# Mutating an antibody Fv against Fusibacter Prp

The target is the ribosomal-processing cysteine protease Prp from Fusibacter, possibly a single domain of it: MIKVIFATARNHFSGIKVTGHAYSDEPGRDLVCAAVSTLSQTLLNAIEVVGKIPEEEMLCQVEKGYLKFSIDSKWQSDSLDLVFKTILIGIEGIERTYPEYVKHIIKEVHEDVENF

The starting Fv: VH: EVQLQQSGPELVQPGASVKISCKTSGYNYTDLFIHWVKQSHGKSLEWIGGIDGEDDDTSYKQSFKDKATLTVDKSSSTAYMELNSLTSEDSAVYYCATYNFDYWGQGTLVTVSA VL: DILLTQSPAILSVSPGERVSFSCRASQSIVIFLHWFQQRINGSPRLLIEYAKYLKSGIPSRFSGSGSGTDFTLTINSVESEDIADYYCQQQFSEPRTFGSGTKLEIK

Co-folded model of the target and the binder:
């Protein structure tokens, strides 16, 4: 099961975490895994471009089967919320088609935007 | 076929604790994720929180963070919610539900006697 | 917390009539609104997810519409088995919240 967590803080999106799938070569690559990876990479790229966020402010951690990204509250905006919402709609579409392979969670973060 | 079977009704005194079980069967996803929902008599549904059985990750509505504790026993496919320091305001029916709310338990009535 | 306001509190209609249930969110929840039915002494039952997608096994007389803040559940020809309470729920933001419900009566 691929788990996609969208984090929110102060009524804005603050991050995404994706676990439970390989970002490396694995035997019999899953179409669902590729679709989620495409959407999550698109999200990161769009946040950087649309948000004009310096690379050093992109708090990103990538490992095999794990992607985590968060932004400082000073970068939160309605424009970035639109980007997050667009990707969330895409994830929801994959989940509706393949409910046994993907789930998503929206989690509110109160104190540390990286703690999710 | 997915089924969620909850433990039976509880009649308890104020200040006590109660632990409600939610046994799942036919849930073919590798990860057990369970939401808990409160329904007071004649009132709407209130989300308490949820737990991911894969990594024990929990989320709570802030008002329940000191009231409820969610756990999962993976070996028995059973989720638990413990409610502490019970008052009459905690008298309600409590439901468990799957991560997409497709399947619900039958509900557990908790009555806190004066 | 996102407040969901359902109106009216009670709908009383005759069999075969079309009925609509309103749910309004205190802020945009995009399409992340879900509709539930709860019959007397029953558990909630998911009818519509993501504003408009009818769950498998739900009769086609049920439909949903809306986005943003204003959402509608419609039963195009009410049947006696539809006597229940109807709730909207948002899954856009934690905590997940439910509306106060609309009771459907057949008369």
């Amino acid at each position: 099961m691929i788990k996609v967590i969208f984090a929110t803080a102060r009524n804005h999106f603050s991050g995404i975490k994706v676990t439970g799938h390989a970002y490396s070569d694995e035997p019999g690559r899953d179409l669902v895994c590729a679709a989620v990876s495409t959407l999550s990479q698109t999200l990161l790229n769009a946040i950087e471009v649309v948000g004009k966020i310096p690379e050093e402010e992109m708090l990103c951690q990538v490992e095999k089967g794990y992607l985590k990204f968060s932004i400082d509250s000073k970068w939160q905006s309605d424009s970035l919320d639109l980007v997050f919402k667009t990707i969330l709609i895409g994830i929801e579409g994959i989940e509706r088609t393949y409910p046994e392979y993907v789930k998503h969670i929206i989690k509110e973060v109160h104190e540390d935007v990286e703690n999710f | 076929e997915v089924q969620l079977q909850q433990s039976g009704p509880e009649l308890v005194q104020p200040g006590a604790s109660v632990k409600i079980s939610c046994k799942t069967s036919g849930y073919n996803y590798t990860d057990l994720f369970i939401h808990w929902v409160k329904q007071s008599h004649g009132k709407s549904l209130e989300w308490i929180g949820g737990i991911d059985g894969e990594d024990d990750d929990t989320s709570y509505k802030q008002s329940f963070k000191d009231k409820a504790t969610l756990t999962v026993d993976k070996s028995s496919s059973t989720a638990y919610m413990e409610l502490n320091s019970l008052t009459s305001e905690d008298s309600a029916v409590y439901y468990c539900a799957t991560y997409n709310f497709d399947y619900w338990g039958q509900g557990t009535l908790v009555t806190v006697s004066a | 917390d996102i407040l969901l306001t359902q109106s009216p509190a009670i709908l009383s209609v005759s069999p075969g009539e079309r009925v609509s249930f309103s749910c309004r969110a205190s802020q945009s929840i995009v399409i992340f609104l879900h509709w539930f039915q709860q019959r007397i002494n029953g558990s909630p039952r998911l009818l519509i997810e993501y504003a408009k997608y009818l769950k498998s096994g739900i009769p086609s007389r049920f439909s949903g519409s809306g986005s943003g803040t204003d959402f509608t559940l419609t039963i195009n020809s009410v049947e006696s088995e539809d006597i229940a309470d109807y709730y909207c729920q948002q899954q856009f933001s934690e905590p997940r919240t439910f509306g106060s419900g609309t009771k459907l009566e057949i008369k």

The heavy chain (HC) initially meets target lysines K3, K103 and K107, while the light chain (LC) covers the helical surface from K85 to R96 and the strand around I106. Numbering is sequential along each chain, and residues without HC or LC belong to the target.

All structures and outcomes here are model predictions, plausible but untested by experiment. Each variant is compared with the baseline, the best design so far, and its mutations are judged together.

## HC D31I with LC Q91L, S93N and E94Q

These mutations are expected to weaken the complex greatly. The variant cannot be placed reliably, so its contacts are unknown. In the baseline, HC D31 rests on M1, while LC E94 lies along I106 to E108 and hydrogen-bonds to the E108 backbone. Removing its charge beside K107 may contribute.

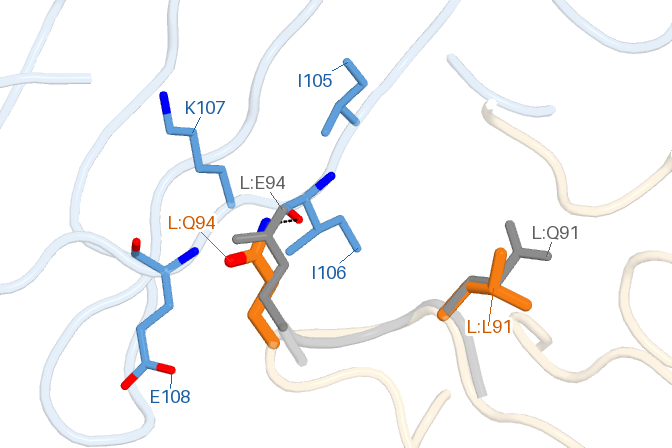
LC E94Q and Q91L near I106 to E108, with old side chains gray, new ones orange and target residues blue. Each close-up shows one of several predicted models, with close polar atoms joined by dashes; the text counts only contacts that most of the models share.

## HC T30G, D52Q and D57L with LC Y53V

Once these are made, the predicted grip is far looser, with no dependable pose. HC D52 normally pairs with K3 and K103, and HC D57 with K3 and K107. Neutral replacements cannot form those salt bridges, and valine offers R96 less surface than LC Y53 does.

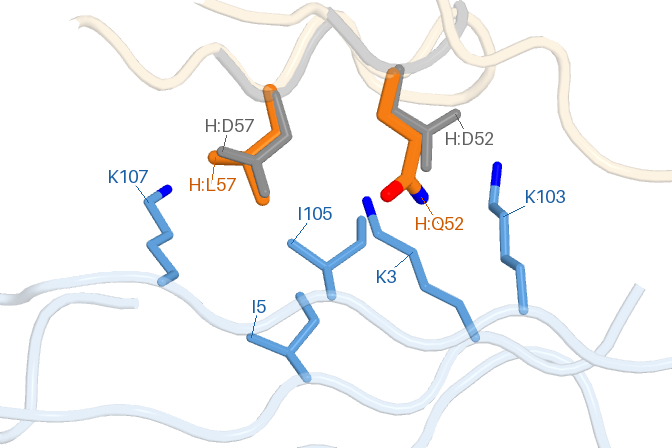
HC D57L and D52Q near K3, K103 and K107, overlaid on the baseline pose.

## HC Y29H, D52I and Y99K with LC F92K

With these substitutions, binding would probably be severely compromised. No convincing arrangement emerges. HC D52 and Y99 both contact K103 in the baseline, and LC F92 contacts F13 and K85. Removing an acid while adding two lysines plausibly turns attraction into repulsion.

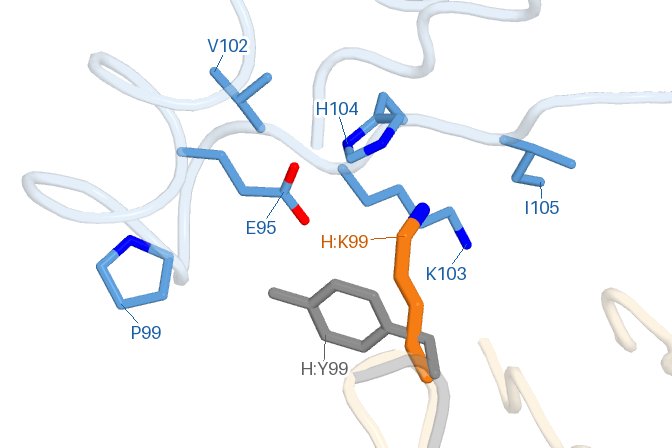
HC Y99K near E95, K103 and H104, overlaid on the baseline pose.

## HC Y29P, T30N and D31N

This trio yields a tighter predicted binder and becomes the baseline. HC P29 gives up the tyrosine's packing on M1 and E100, HC N31 keeps touching M1, and HC N30 stays clear of the target. The contacts do not explain the gain.

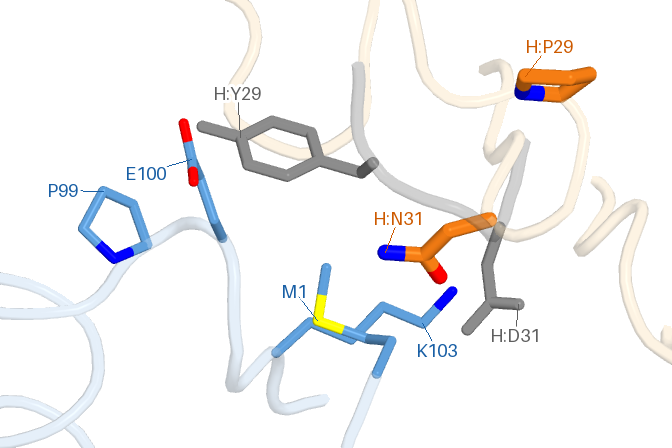
HC D31N and Y29P near M1 and E100.

## HC E54D and D57E with LC Q91N and S93I

This set is expected to weaken the complex. HC E57 keeps the salt bridge to K3 but loses K107, and HC F33 comes off I105. New packing of LC I93 on T8 and I106 apparently cannot compensate. At HC 57, length may matter as well as charge.

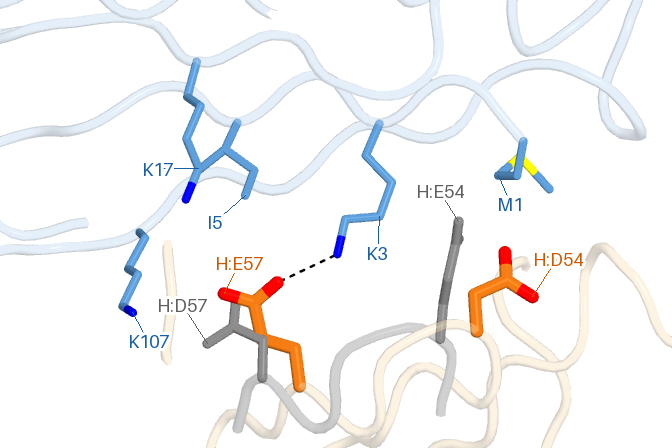
HC D57E and E54D near M1, K3 and K107.

## HC T58I with LC Y50S and Q91R

After these changes, the modelled grip tightens, and all three are kept. LC S50 hydrogen-bonds to E92 where the tyrosine only packed, and a small hydroxyl may suit that carboxylate better. The other two mutations add no contacts, and LC F32 leaves H104.

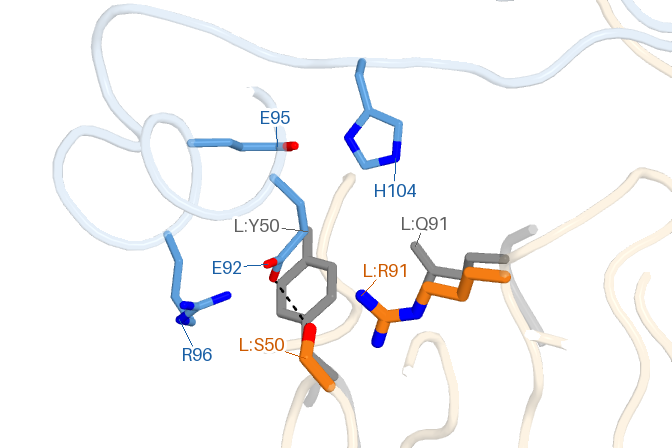
LC Y50S and Q91R near E92 and H104.

## HC N31F and D52W with LC F32Y and Y53K

Here binding would probably suffer badly, and the pose is uncertain. Tryptophan cannot reproduce the salt bridges of HC D52. Lysine at LC 53 would put positive charge beside R96, where the tyrosine packs and hydrogen-bonds, and LC F32Y adds a hydroxyl near hydrophobic L88.

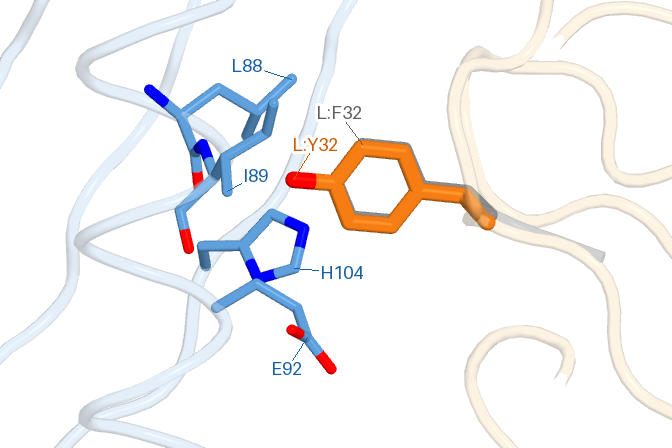
LC F32Y near L88, I89 and E92, overlaid on the baseline pose.

## HC D55S and Y99T with LC F92L

The result is a looser predicted binder. HC S55 loses the K3 salt bridge, and HC T99 loses the tyrosine's hydrogen bonds to E95 and the H104 backbone. LC L92 only grazes F13, L88 and I106, where phenylalanine packed. The HC D52–K103 and HC D57–K3 bridges also vanish, probably outweighing new LC packing on I89.

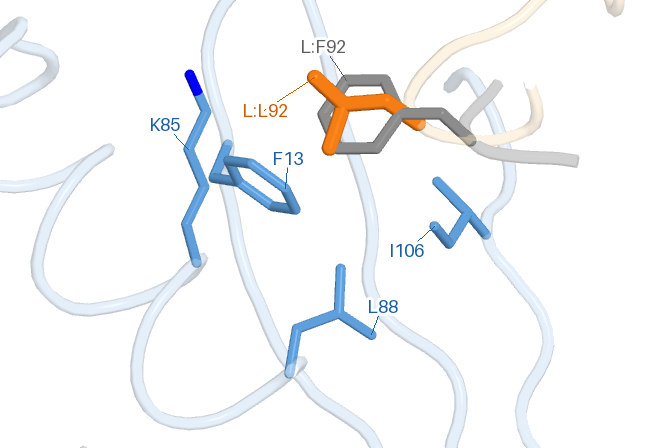
LC F92L near F13, K85, L88 and I106.

## HC F33Y, E54D and D56N with LC R96Q

These four are expected to strengthen the complex and are carried forward. HC Y33 packs on I105, which the phenylalanine only brushed. Elsewhere, LC F32 gains I89, LC E49 gains R96 and LC F92 gains K85. Better packing seems to offset the K103 salt bridge lost at HC 54. HC N56 and LC Q96 make no lasting contact.

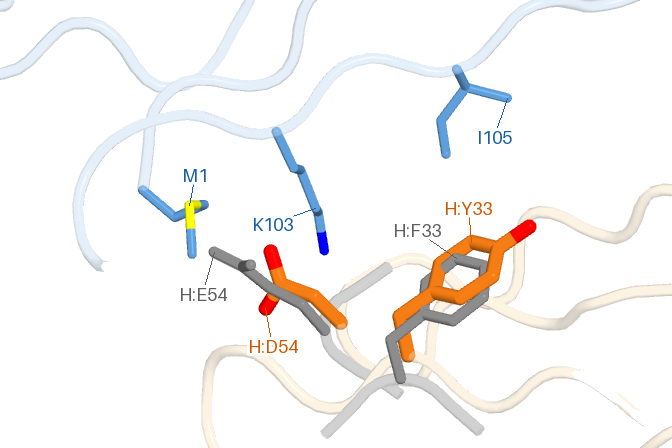
HC F33Y and E54D near K103 and I105.

## HC N31K with LC I29V, S50Y and L54Q

With these in place, the computed grip is much looser. HC K31 still packs on M1, but restoring LC Y50 trades the E92 hydrogen bond for packing, while LC F32 leaves I89 and LC E49 leaves R96. This supports serine at LC 50, without isolating its effect.

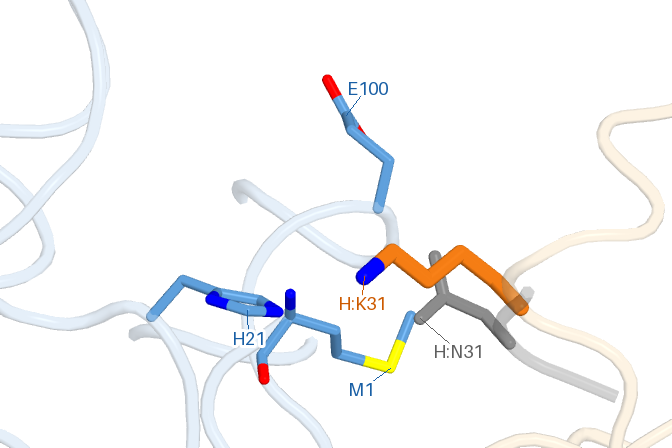
HC N31K near M1 and E100.

## HC Y33D and D55N with LC V30G

Binding would probably be heavily impaired, and the model settles on no clear complex. Aspartate is a poor substitute for the HC Y33 ring against I105, HC D55N neutralizes a partner of K3, and glycine removes the LC V30 side chain from K85 and I89.

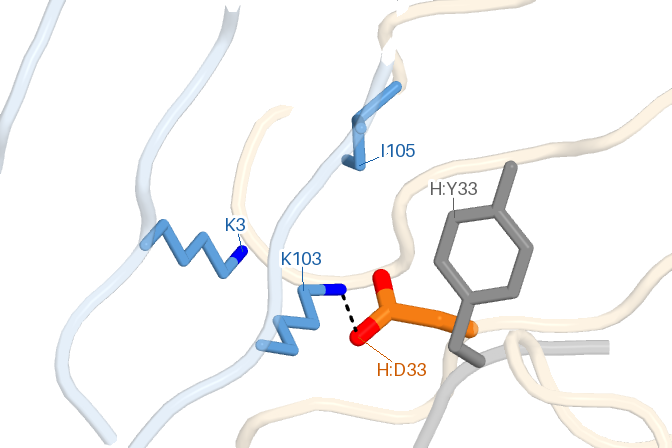
HC Y33D near K103 and I105.

## HC Y33N, D57S and I58V with LC Y53T

This makes a far weaker predicted binder, with its placement unresolved. Small polar residues replace the rings covering I105 and R96, and serine lacks the charge with which HC D57 holds K3 and K107. Any of these losses could matter.

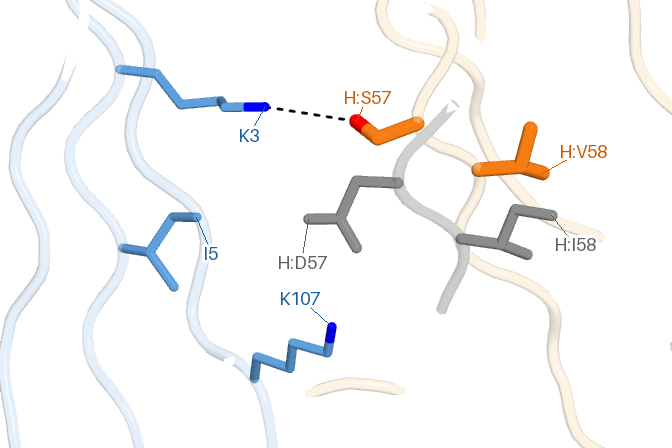
HC D57S and I58V near K3 and K107.

## HC Y33K and Y99W with LC S50P

Expect a much weaker complex, with no trustworthy geometry. Lysine replaces the ring on I105, close to positively charged K103. Tryptophan lacks the HC Y99 hydroxyl and may fit poorly between E95 and H104, while proline cannot donate the LC S50 hydrogen bond to E92.

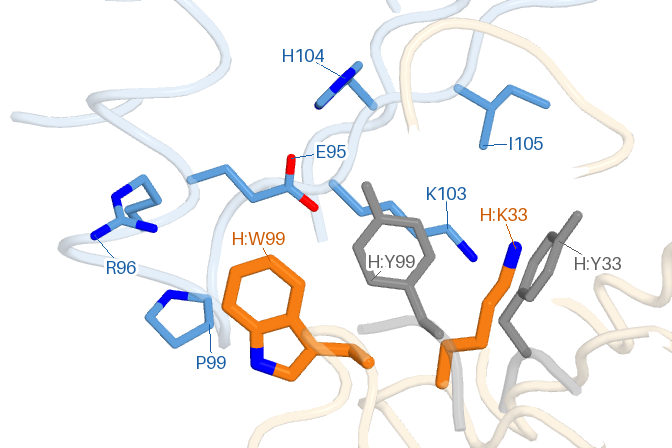
HC Y99W and Y33K near E95, K103, H104 and I105.

## HC N31S and L32D with LC I29V and P95V

Once these are introduced, the predicted grip is far tighter, giving a new baseline. HC S31 only skims M1 and K103, and the other three make no persistent contact. However, HC D54 now forms a salt bridge with K103, and both HC S59 and the HC I58 backbone hydrogen-bond to K107. The effect looks indirect, perhaps through loop positioning.

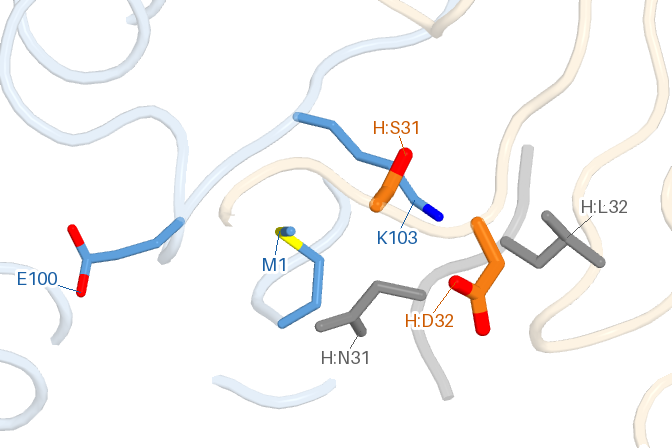
HC N31S and L32D near M1, E100 and K103.

## HC S31H with LC F32Y and F92K

This combination would probably damage binding severely, and it docks unconvincingly. In the baseline, LC F32 covers L88, I89 and E92, while LC F92 covers F13, K85 and L88. Both replacements make this largely hydrophobic contact more polar, and the lysine may repel K85.

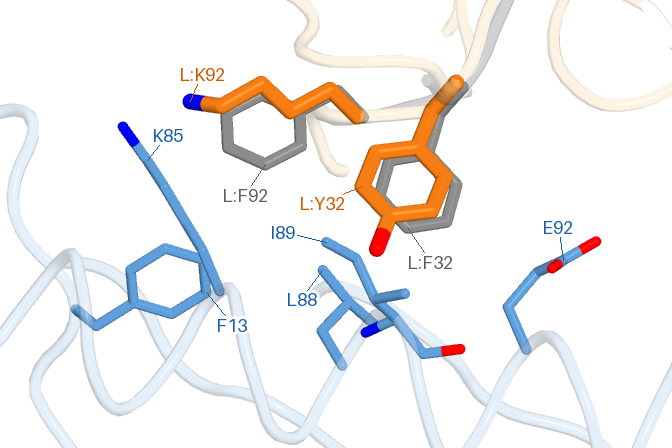
LC F32Y and F92K near F13, K85, L88 and I89, overlaid on the baseline pose.

## HC S31P and D57G with LC S93F and E94R

This variant is modelled as a much looser binder, with its pose in doubt. HC D57 and LC E94 both form salt bridges with K107 in the baseline. Deleting one charge and reversing the other is a likely cause.

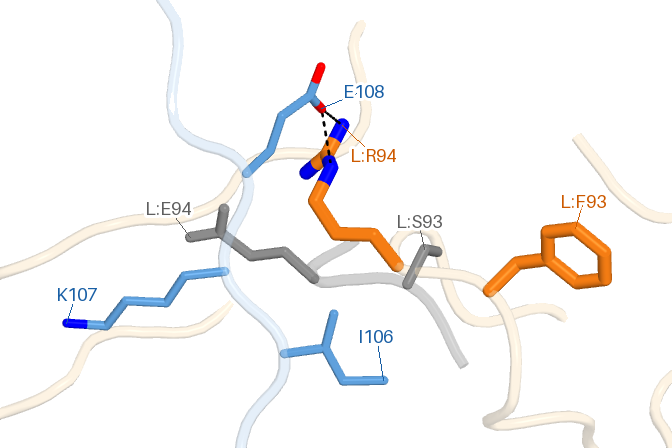
LC E94R and S93F near I106, K107 and E108.

## What the target wants

The best design is the baseline reached with HC N31S and L32D plus LC I29V and P95V, predicted to bind far better than the start through a confidently modelled interface: VH: EVQLQQSGPELVQPGASVKISCKTSGYNPNSDYIHWVKQSHGKSLEWIGGIDGDDNDISYKQSFKDKATLTVDKSSSTAYMELNSLTSEDSAVYYCATYNFDYWGQGTLVTVSA VL: DILLTQSPAILSVSPGERVSFSCRASQSVVIFLHWFQQRINGSPRLLIESAKYLKSGIPSRFSGSGSGTDFTLTINSVESEDIADYYCQQRFSEVQTFGSGTKLEIK

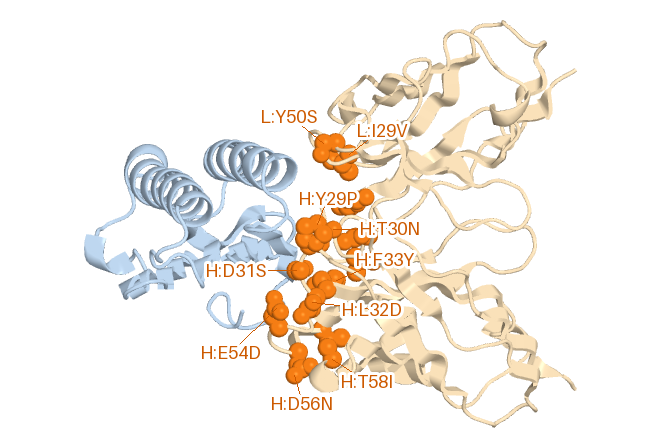
The final complex, with the target pale blue, the binder pale orange and mutated side chains as orange spheres.

The predictions favor acids facing K3, K103 and K107: aspartates at HC 52, 54, 55 and 57, and glutamate at LC 94. They favor aromatic packing from HC Y33 on I105, LC Y53 on R96, and LC F32 and F92 around L88, supported by LC V30 on I89. Hydrogen bonds come from HC Y99 to E95 and H104, LC S50 to E92, and HC S59 to K107.

They disfavor stripping the acids at HC 52, 55 and 57 or LC 94, shrinking the contacting rings, and placing positive charge beside the target's lysines or R96. Because the mutations always come in groups, each single-position preference remains an inference.